User: What surface of this bacterial ABM domain-containing protein does the nanobody cover?

Target: MLIIEGWLHFAPGEIDKFAEAARIMVEATHQEEGCLHYSFARDMANPDILRIAERWTDDAALDAHLTSPHMAAFGAGLAQVERIGADIRLYNGDEVRRIM

Starting nanobody: QVQLQESGGGLVQAGGSLRLSCAASERIRRIYFMGWFRQGPGKEREFAAAIARIFGLTYYADSVKGRFTISRDNDKNTVYLQMNSLKPDDTAVYYCAALDPGSNDDEPSESDVHYWGQGTQVTVSS

Predicted starting complex, target first:
């Protein structure tokens, strides 16, 4: 199982310009084969940070996601807003167990 | 055995433009950045630009920001570096790289590189 987590940090106020594009991206991604989880969330401690959490069945599912039309559209939209930074990490592992 | 092949280098006058290409021999599994490093005469190899597969995020060294543009094609195995407003200080061997950045800094470094191209010479005459 592949796990992606991280954040995008926008310049002050820029994240609101991107909210609709982010919603569309999440909705399209939920339709993909092998998408186990996909979430964008605003950080409670910093309103200019978008938190990212994803789970994918395998490399093939993630590769299809990264080449999808909605990924390309999202990337084009992201290029239109001012971003201060990003930190996005990929993990390979298995769920030990569900604890809640 | 991934092989990276650069092309598009050459001689250009100051203020001119060049476009470099880098083709990977195959899709590189679990490598999510491709980019360019450069080595000028008598200098250490330095980062120039990178592009991520995730969201198409781009990164530029301060020395090239605003003048260079990195992009990927739709097939995802090729990256391009459009170099505009070239200066004599941009004279270098440009190396294509497939890499994963380190955990705490946004700018890629050589230690993050898994595969290197052989390099292509760019010479900017004054």
């Amino acid at each position: 199982m592949l796990i992606i987590e991280g954040w995008l940090h926008f310049a002050p106020g820029e994240i609101d310009k991107f909210a609709e594009a982010a919603r569309i991206m999440v909705e399209a991604t939920h339709q993909e084969e092998g998408c186990l989880h996909y979430s964008f969330a605003r950080d409670m401690a910093n309103p200019d940070i978008l938190r990212i959490a994803e789970r994918w069945t395998d490399d093939a599912a993630l590769d299809a996601h990264l080449t999808s039309p909605h990924m390309a559209a999202f990337g084009a939209g992201l290029a239109q807003v001012e971003r201060i930074g990003a930190d996005i990490r990929l993990y390979n592992g298995d769920e030990v167990r569900r604890i809640m | 055995q991934v092989q990276l092949q650069e092309s598009g280098g050459g001689l250009v006058q100051a203020g001119g433009s060049l476009r470099l290409s880098c083709a990977a021999s195959e899709r590189i599994r679990r490598i999510y950045f491709m980019g360019w490093f450069r080595q000028g005469p008598g200098k250490e190899r330095e980062f120039a630009a990178a592009i991520a597969r995730i969201f198409g995020l781009t990164y530029y060294a301060d020395s090239v920001k605003g003048r260079f543009t990195i992009s990927r094609d739709n097939d995802k195995n090729t990256v391009y570096l459009q170099m505009n407003s070239l200066k004599p200080d941009d004279t270098a061997v440009y190396y294509c790289a497939a890499l994963d950045p380190g955990s705490n800094d946004d700018e890629p470094s050589e230690s993050d590189v898994h595969y290197w191209g052989q390099g292509t010479q760019v010479t900017v005459s004054s």

Advisor: It covers helices and strands bearing many hydrophobic side chains, among them the target's Leu66, Phe74 and Ile88, along with acidic Asp59 and Asp63. Numbering is sequential along each chain, with no antibody scheme. All structures and binding effects here are computed, and none of these binders has been made or tested.

User: What does L57A in CDR2 do?

Advisor: It is predicted to impair binding. The binder's Leu57 rests against the target's Leu78 and Arg83, while alanine makes no lasting contact. The pose shifts, and the binder's Ile54 and Phe55 lose some packing, so leucine may help seat the loop.

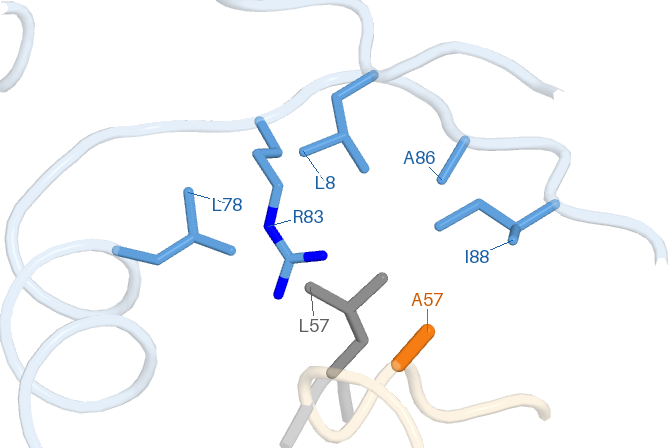
L57A near the target's Leu78 and Arg83, with the old side chain gray, the new one orange and target residues blue. Each close-up shows one of several predicted models, with close polar atoms joined by dashes; the discussion ignores those that don't recur across predictions.

User: And R29D in CDR1?

Advisor: That design scores below the running best, still the starting sequence. The binder's Arg29 forms a salt bridge with the target's Asp59. Aspartate puts a negative charge there instead, probably turning attraction into repulsion.

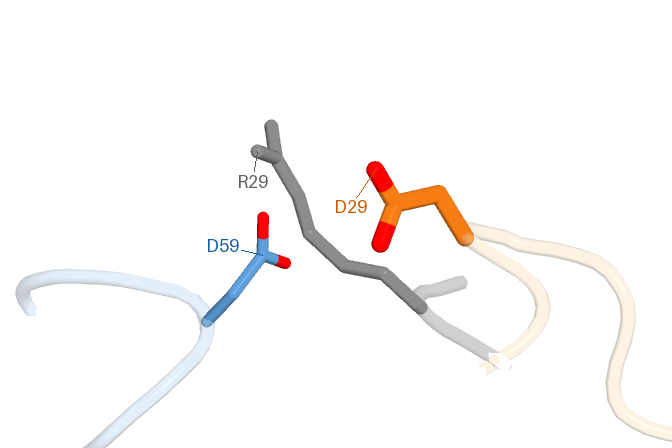
R29D beside the target's Asp59.

User: What about R30Q with I54D?

Advisor: The pair is predicted to be severely deleterious. Originally the binder's Arg30 pairs with the target's Asp59, and Ile54 lies against the target's Leu66 and Ile88. Afterward no reliable pose emerges. Losing a salt bridge and pushing a charge into a hydrophobic patch could each contribute.

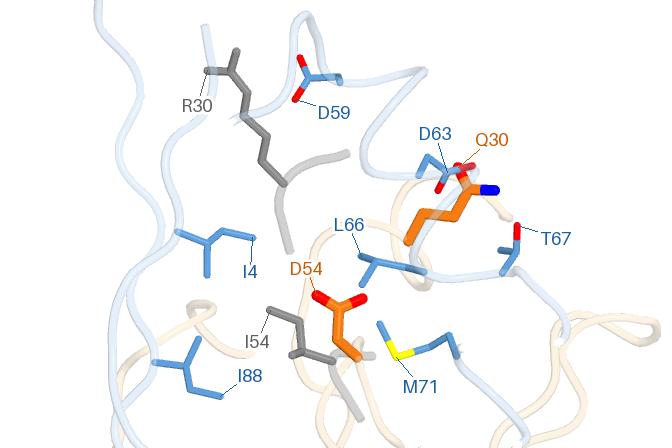
R30Q and I54D laid onto the earlier pose, with the target's Asp59, Leu66 and Ile88.

User: How does Y32W in CDR1 fare?

Advisor: It is predicted to improve binding, and becomes the running best. Like tyrosine, tryptophan meets the target's Leu62, Leu66 and Leu90, and the binder's Ile54 now also reaches the target's Ile4. The broader ring plausibly covers these leucines more fully.

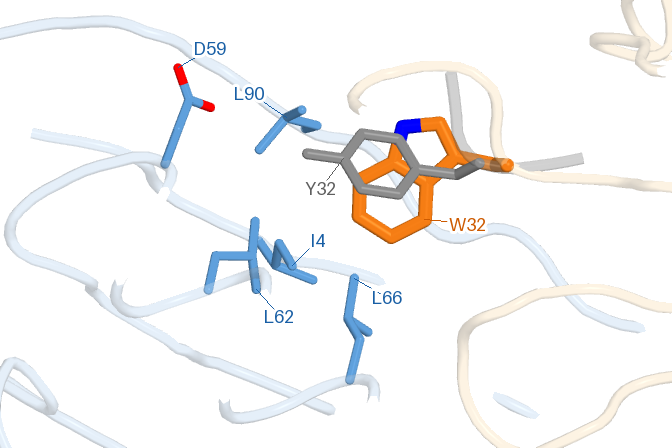
Y32W among the target's Leu62, Leu66 and Leu90.

User: What happens with I54V and F55W in CDR2?

Advisor: The design scores far below the running best. Isoleucine contacts the target's Ile4, Leu66 and Ile88, whereas valine only grazes Leu66. Tryptophan keeps all of phenylalanine's partners, including the target's Phe40, Met71 and Phe74. Lost packing at 54 is the visible change, but the bulkier ring may also fit poorly, and the two effects can't be separated.

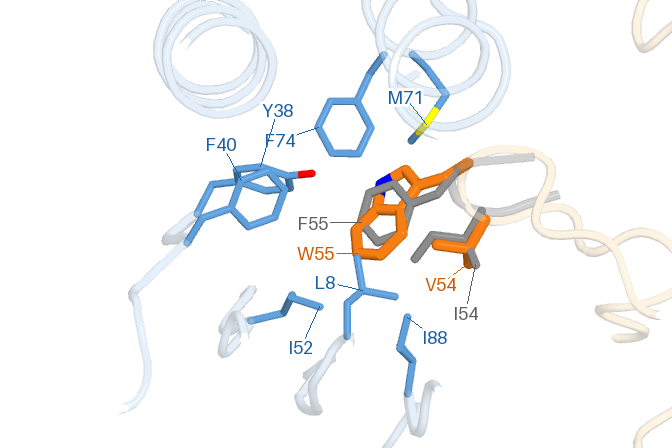
I54V and F55W with the target's Phe40, Met71, Phe74 and Ile88.

User: And I28N in CDR1?

Advisor: It is predicted to be neutral and isn't kept. Neither side chain holds a contact with the target, although the neighboring binder residue Arg29 settles against the target's Asp59.

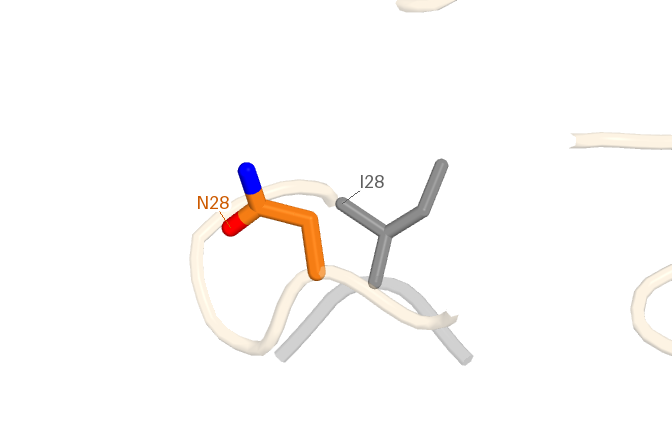
I28N, with no target residue close enough to draw.

User: What comes of F33A in CDR1 with I54Y?

Advisor: Together they are predicted to be harmful. Binder position 33 is off the interface before and after. Tyrosine keeps isoleucine's partners and adds a hydrogen bond to the target's Glu54, but the binder's Phe55 loses the target's Ile88, and Arg27 loses packing against the target's Asp63. Tyrosine may crowd its neighbor, or removing Phe33 may unsettle the loops.

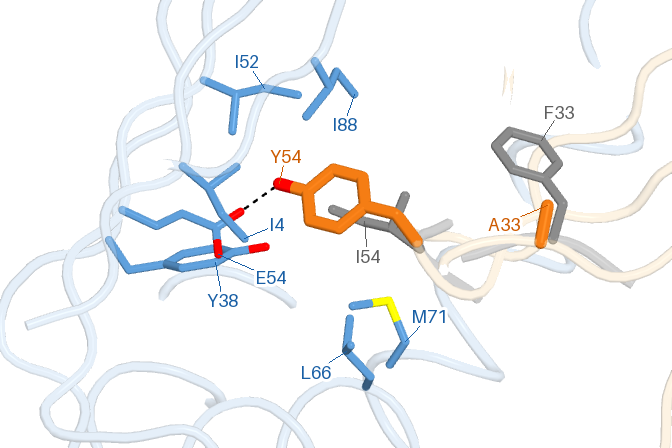
F33A and I54Y, with the target's Glu54, Leu66 and Ile88.

User: How about R29Q with F55L?

Advisor: This scores far below the running best. The binder's Arg29 only brushes the target here, and glutamine lies against the target's Asp63. Phe55 fills a pocket of the target's Leu8, Phe40, Ile52, Met71, Phe74, Leu78 and Ile88, of which leucine retains only Phe74 and Leu78. The binder's Ile54 loses packing too. An underfilled pocket seems the likelier cause, though neither edit is tried alone.

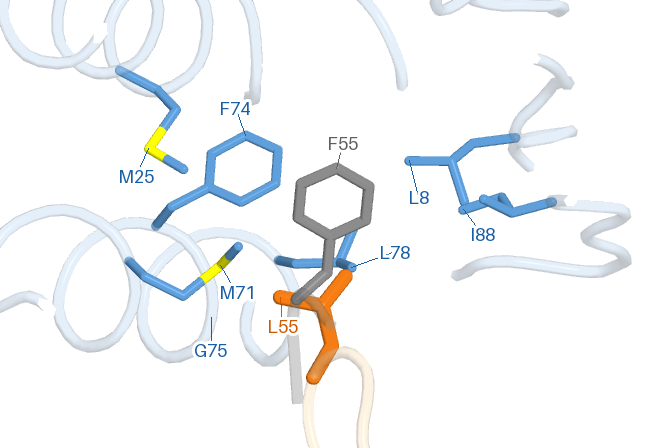
F55L with the target's Leu8, Met71, Phe74, Leu78 and Ile88.

User: What about I28N with S103P in CDR3?

Advisor: The combination is predicted to be beneficial, and both edits join Y32W in the running best. Neither position engages the target before or after, and the binder's Arg27 loses packing against the target's Asp63, so contacts don't explain the gain. Since I28N alone is neutral, proline may help by stiffening CDR3, or the two may act together.

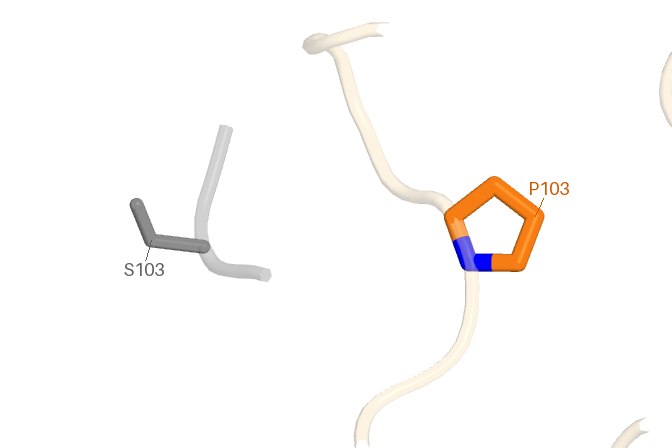
S103P, with the old binder laid onto the new pose and no target residue close enough to draw.

User: And M34E in CDR1 with H114D in CDR3?

Advisor: They are predicted to be harmless but bring no gain, so neither is kept. Both positions stay off the interface, which may be why the added negative charges matter little.

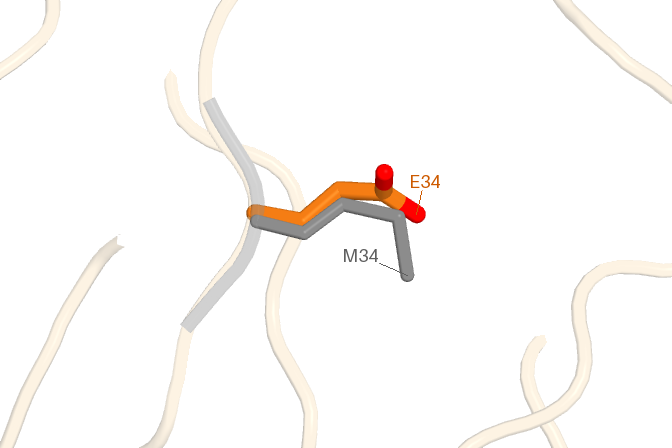
M34E, with no target residue close enough to draw.

User: What does H114D do alone?

Advisor: It scores level with the running best and is dropped. Neither histidine nor aspartate has a stable partner on the target.

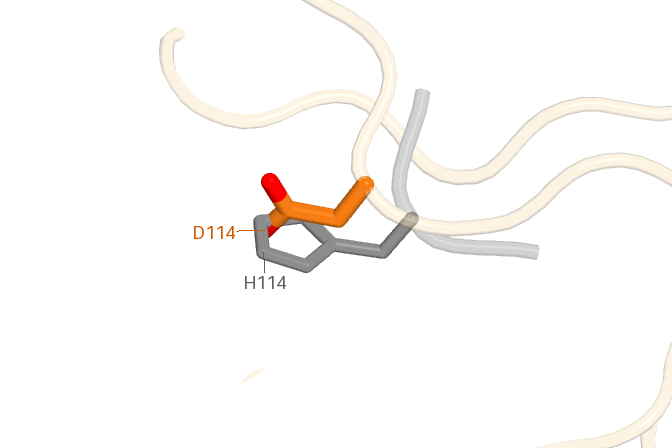
H114D, with no target residue close enough to draw.

User: How does I54Y fare with D100E in CDR3?

Advisor: The pair is predicted to impair binding. Neither acidic residue at binder position 100 engages the target. Tyrosine again adds a hydrogen bond to the target's Glu54, while the binder's Phe55 loses the target's Ile88 and Leu57 loses the target's Leu8. Both Tyr54 designs disturb Phe55 in the same way, suggesting that crowding outweighs the new bond, although each carries a second edit.

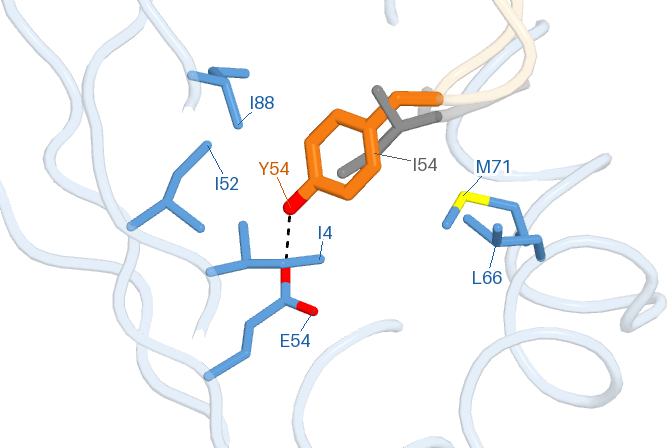
I54Y with the target's Ile4, Glu54, Leu66 and Ile88.

User: And P101R in CDR3?

Advisor: The predicted effect is neutral, so proline stays. Neither residue makes lasting contact with the target, and a new contact between the binder's Arg27 and the target's Thr67 brings no evident benefit.

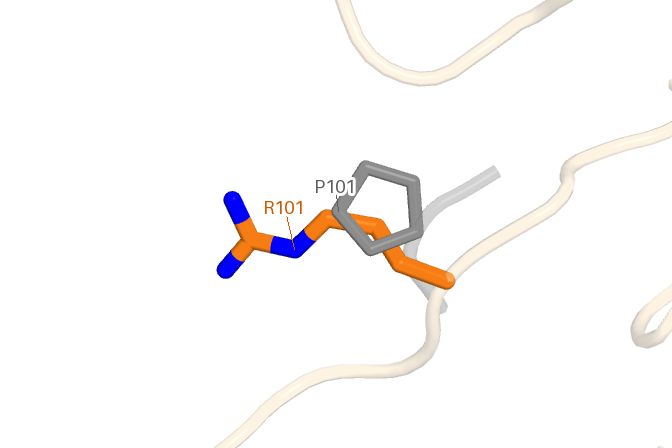
P101R, with no target residue close enough to draw.

User: What about Y59A in CDR2?

Advisor: It scores about the same as the running best and isn't adopted. The binder's Tyr59 only skims the target's Arg83 and Ala86, so alanine probably gives up little by losing them. The binder's Arg27 also regains packing against the target's Asp63.

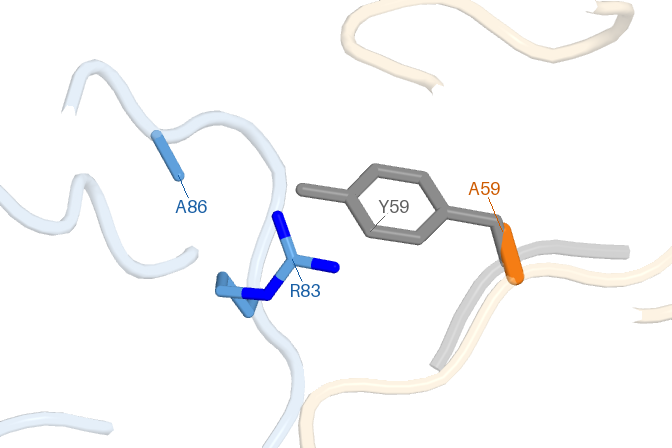
Y59A near the target's Arg83 and Ala86.

User: What does R27K in CDR1 do?

Advisor: It is predicted to be harmless, and the running best stands. Arginine forms a salt bridge with the target's Asp63, while lysine keeps the charge without a persistent contact. That bridge appears dispensable, perhaps because the binder's Arg53 pairs with the same aspartate.

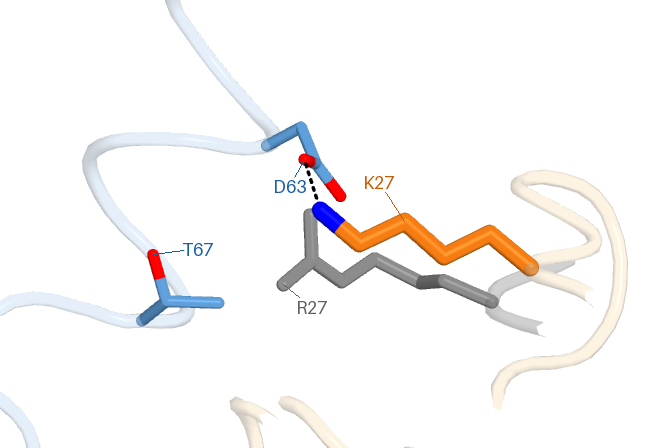
R27K near the target's Asp63 and Thr67.

User: And R53L with F55S in CDR2?

Advisor: The design scores far below the running best. The binder's Arg53 normally bridges to the target's Asp63 and leans on Leu66, while Phe55 occupies the hydrophobic pocket. With both replaced, no trustworthy pose is found. Leucine cannot form a salt bridge and serine is small and polar, so either loss could matter.

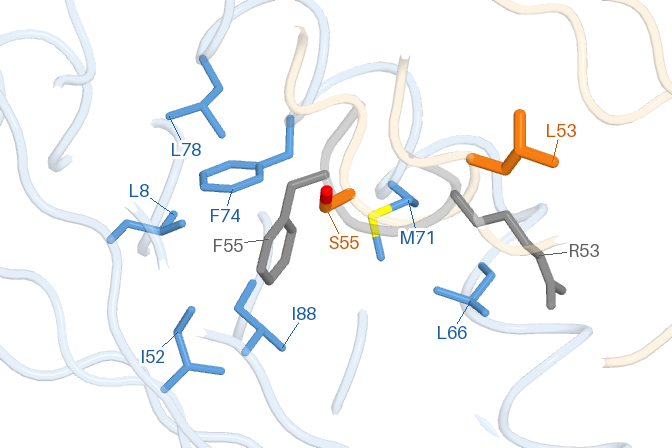
R53L and F55S laid onto the earlier pose, with the target's Leu66, Met71, Phe74 and Ile88.

User: What happens with R53H?

Advisor: It is predicted to be deleterious. Histidine, shorter and mostly uncharged, loses the bridge to the target's Asp63 and hardly reaches Leu66. The binder's Arg29 picks up Asp63, but Phe55 slips from the target's Leu8 and Leu78. Arginine at 53 may therefore help hold CDR2 in the pocket.

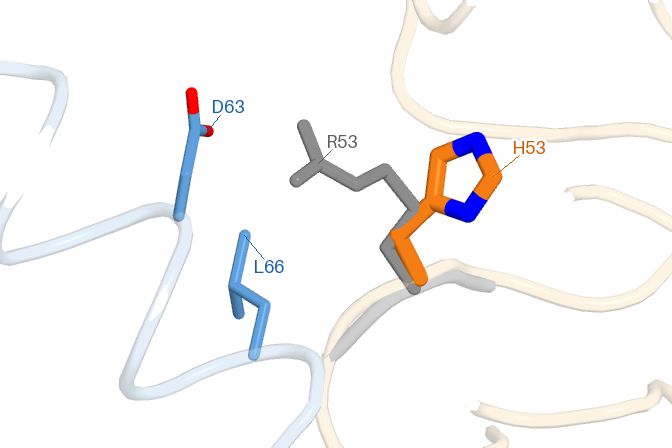
R53H beside the target's Asp63 and Leu66.

User: Which design is best overall?

Advisor: The one carrying I28N, Y32W and S103P. It is predicted to bind better than the starting nanobody, with moderate confidence in the modelled interface.

Final sequence: QVQLQESGGGLVQAGGSLRLSCAASERNRRIWFMGWFRQGPGKEREFAAAIARIFGLTYYADSVKGRFTISRDNDKNTVYLQMNSLKPDDTAVYYCAALDPGPNDDEPSESDVHYWGQGTQVTVSS

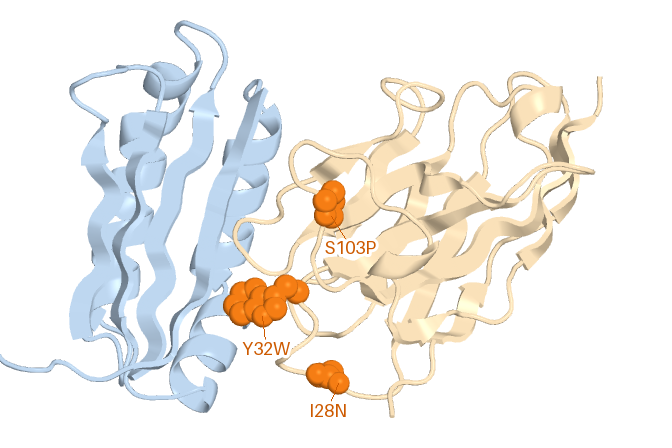
The final complex, with the target pale blue, the binder pale orange and the side chains that differ from the start as orange spheres.

User: What does this target want from a binder?

Advisor: The predictions favor a hydrophobic center supplied by CDR2 and CDR1. The binder's Phe55 fills the pocket around the target's Phe40, Met71 and Phe74, and Ile54 fits against the target's Ile4, Leu66 and Ile88. Every design replacing either scores lower, though always with another edit present. Tryptophan is preferred to tyrosine at binder position 32, over the target's leucines. Leucine beats alanine at 57, next to the backbone hydrogen bond from the binder's Thr58 to the target's Arg83.

At the acidic edge, the predictions favor arginine at binder position 53, paired with the target's Asp63, while the bridge from position 27 is expendable. Asn28 with Pro103 is favored without direct contact. The changes to avoid are a negative charge facing the target's Asp59, smaller side chains at binder positions 53 and 57, and probably any shrinking, enlarging or added polarity at 54 and 55.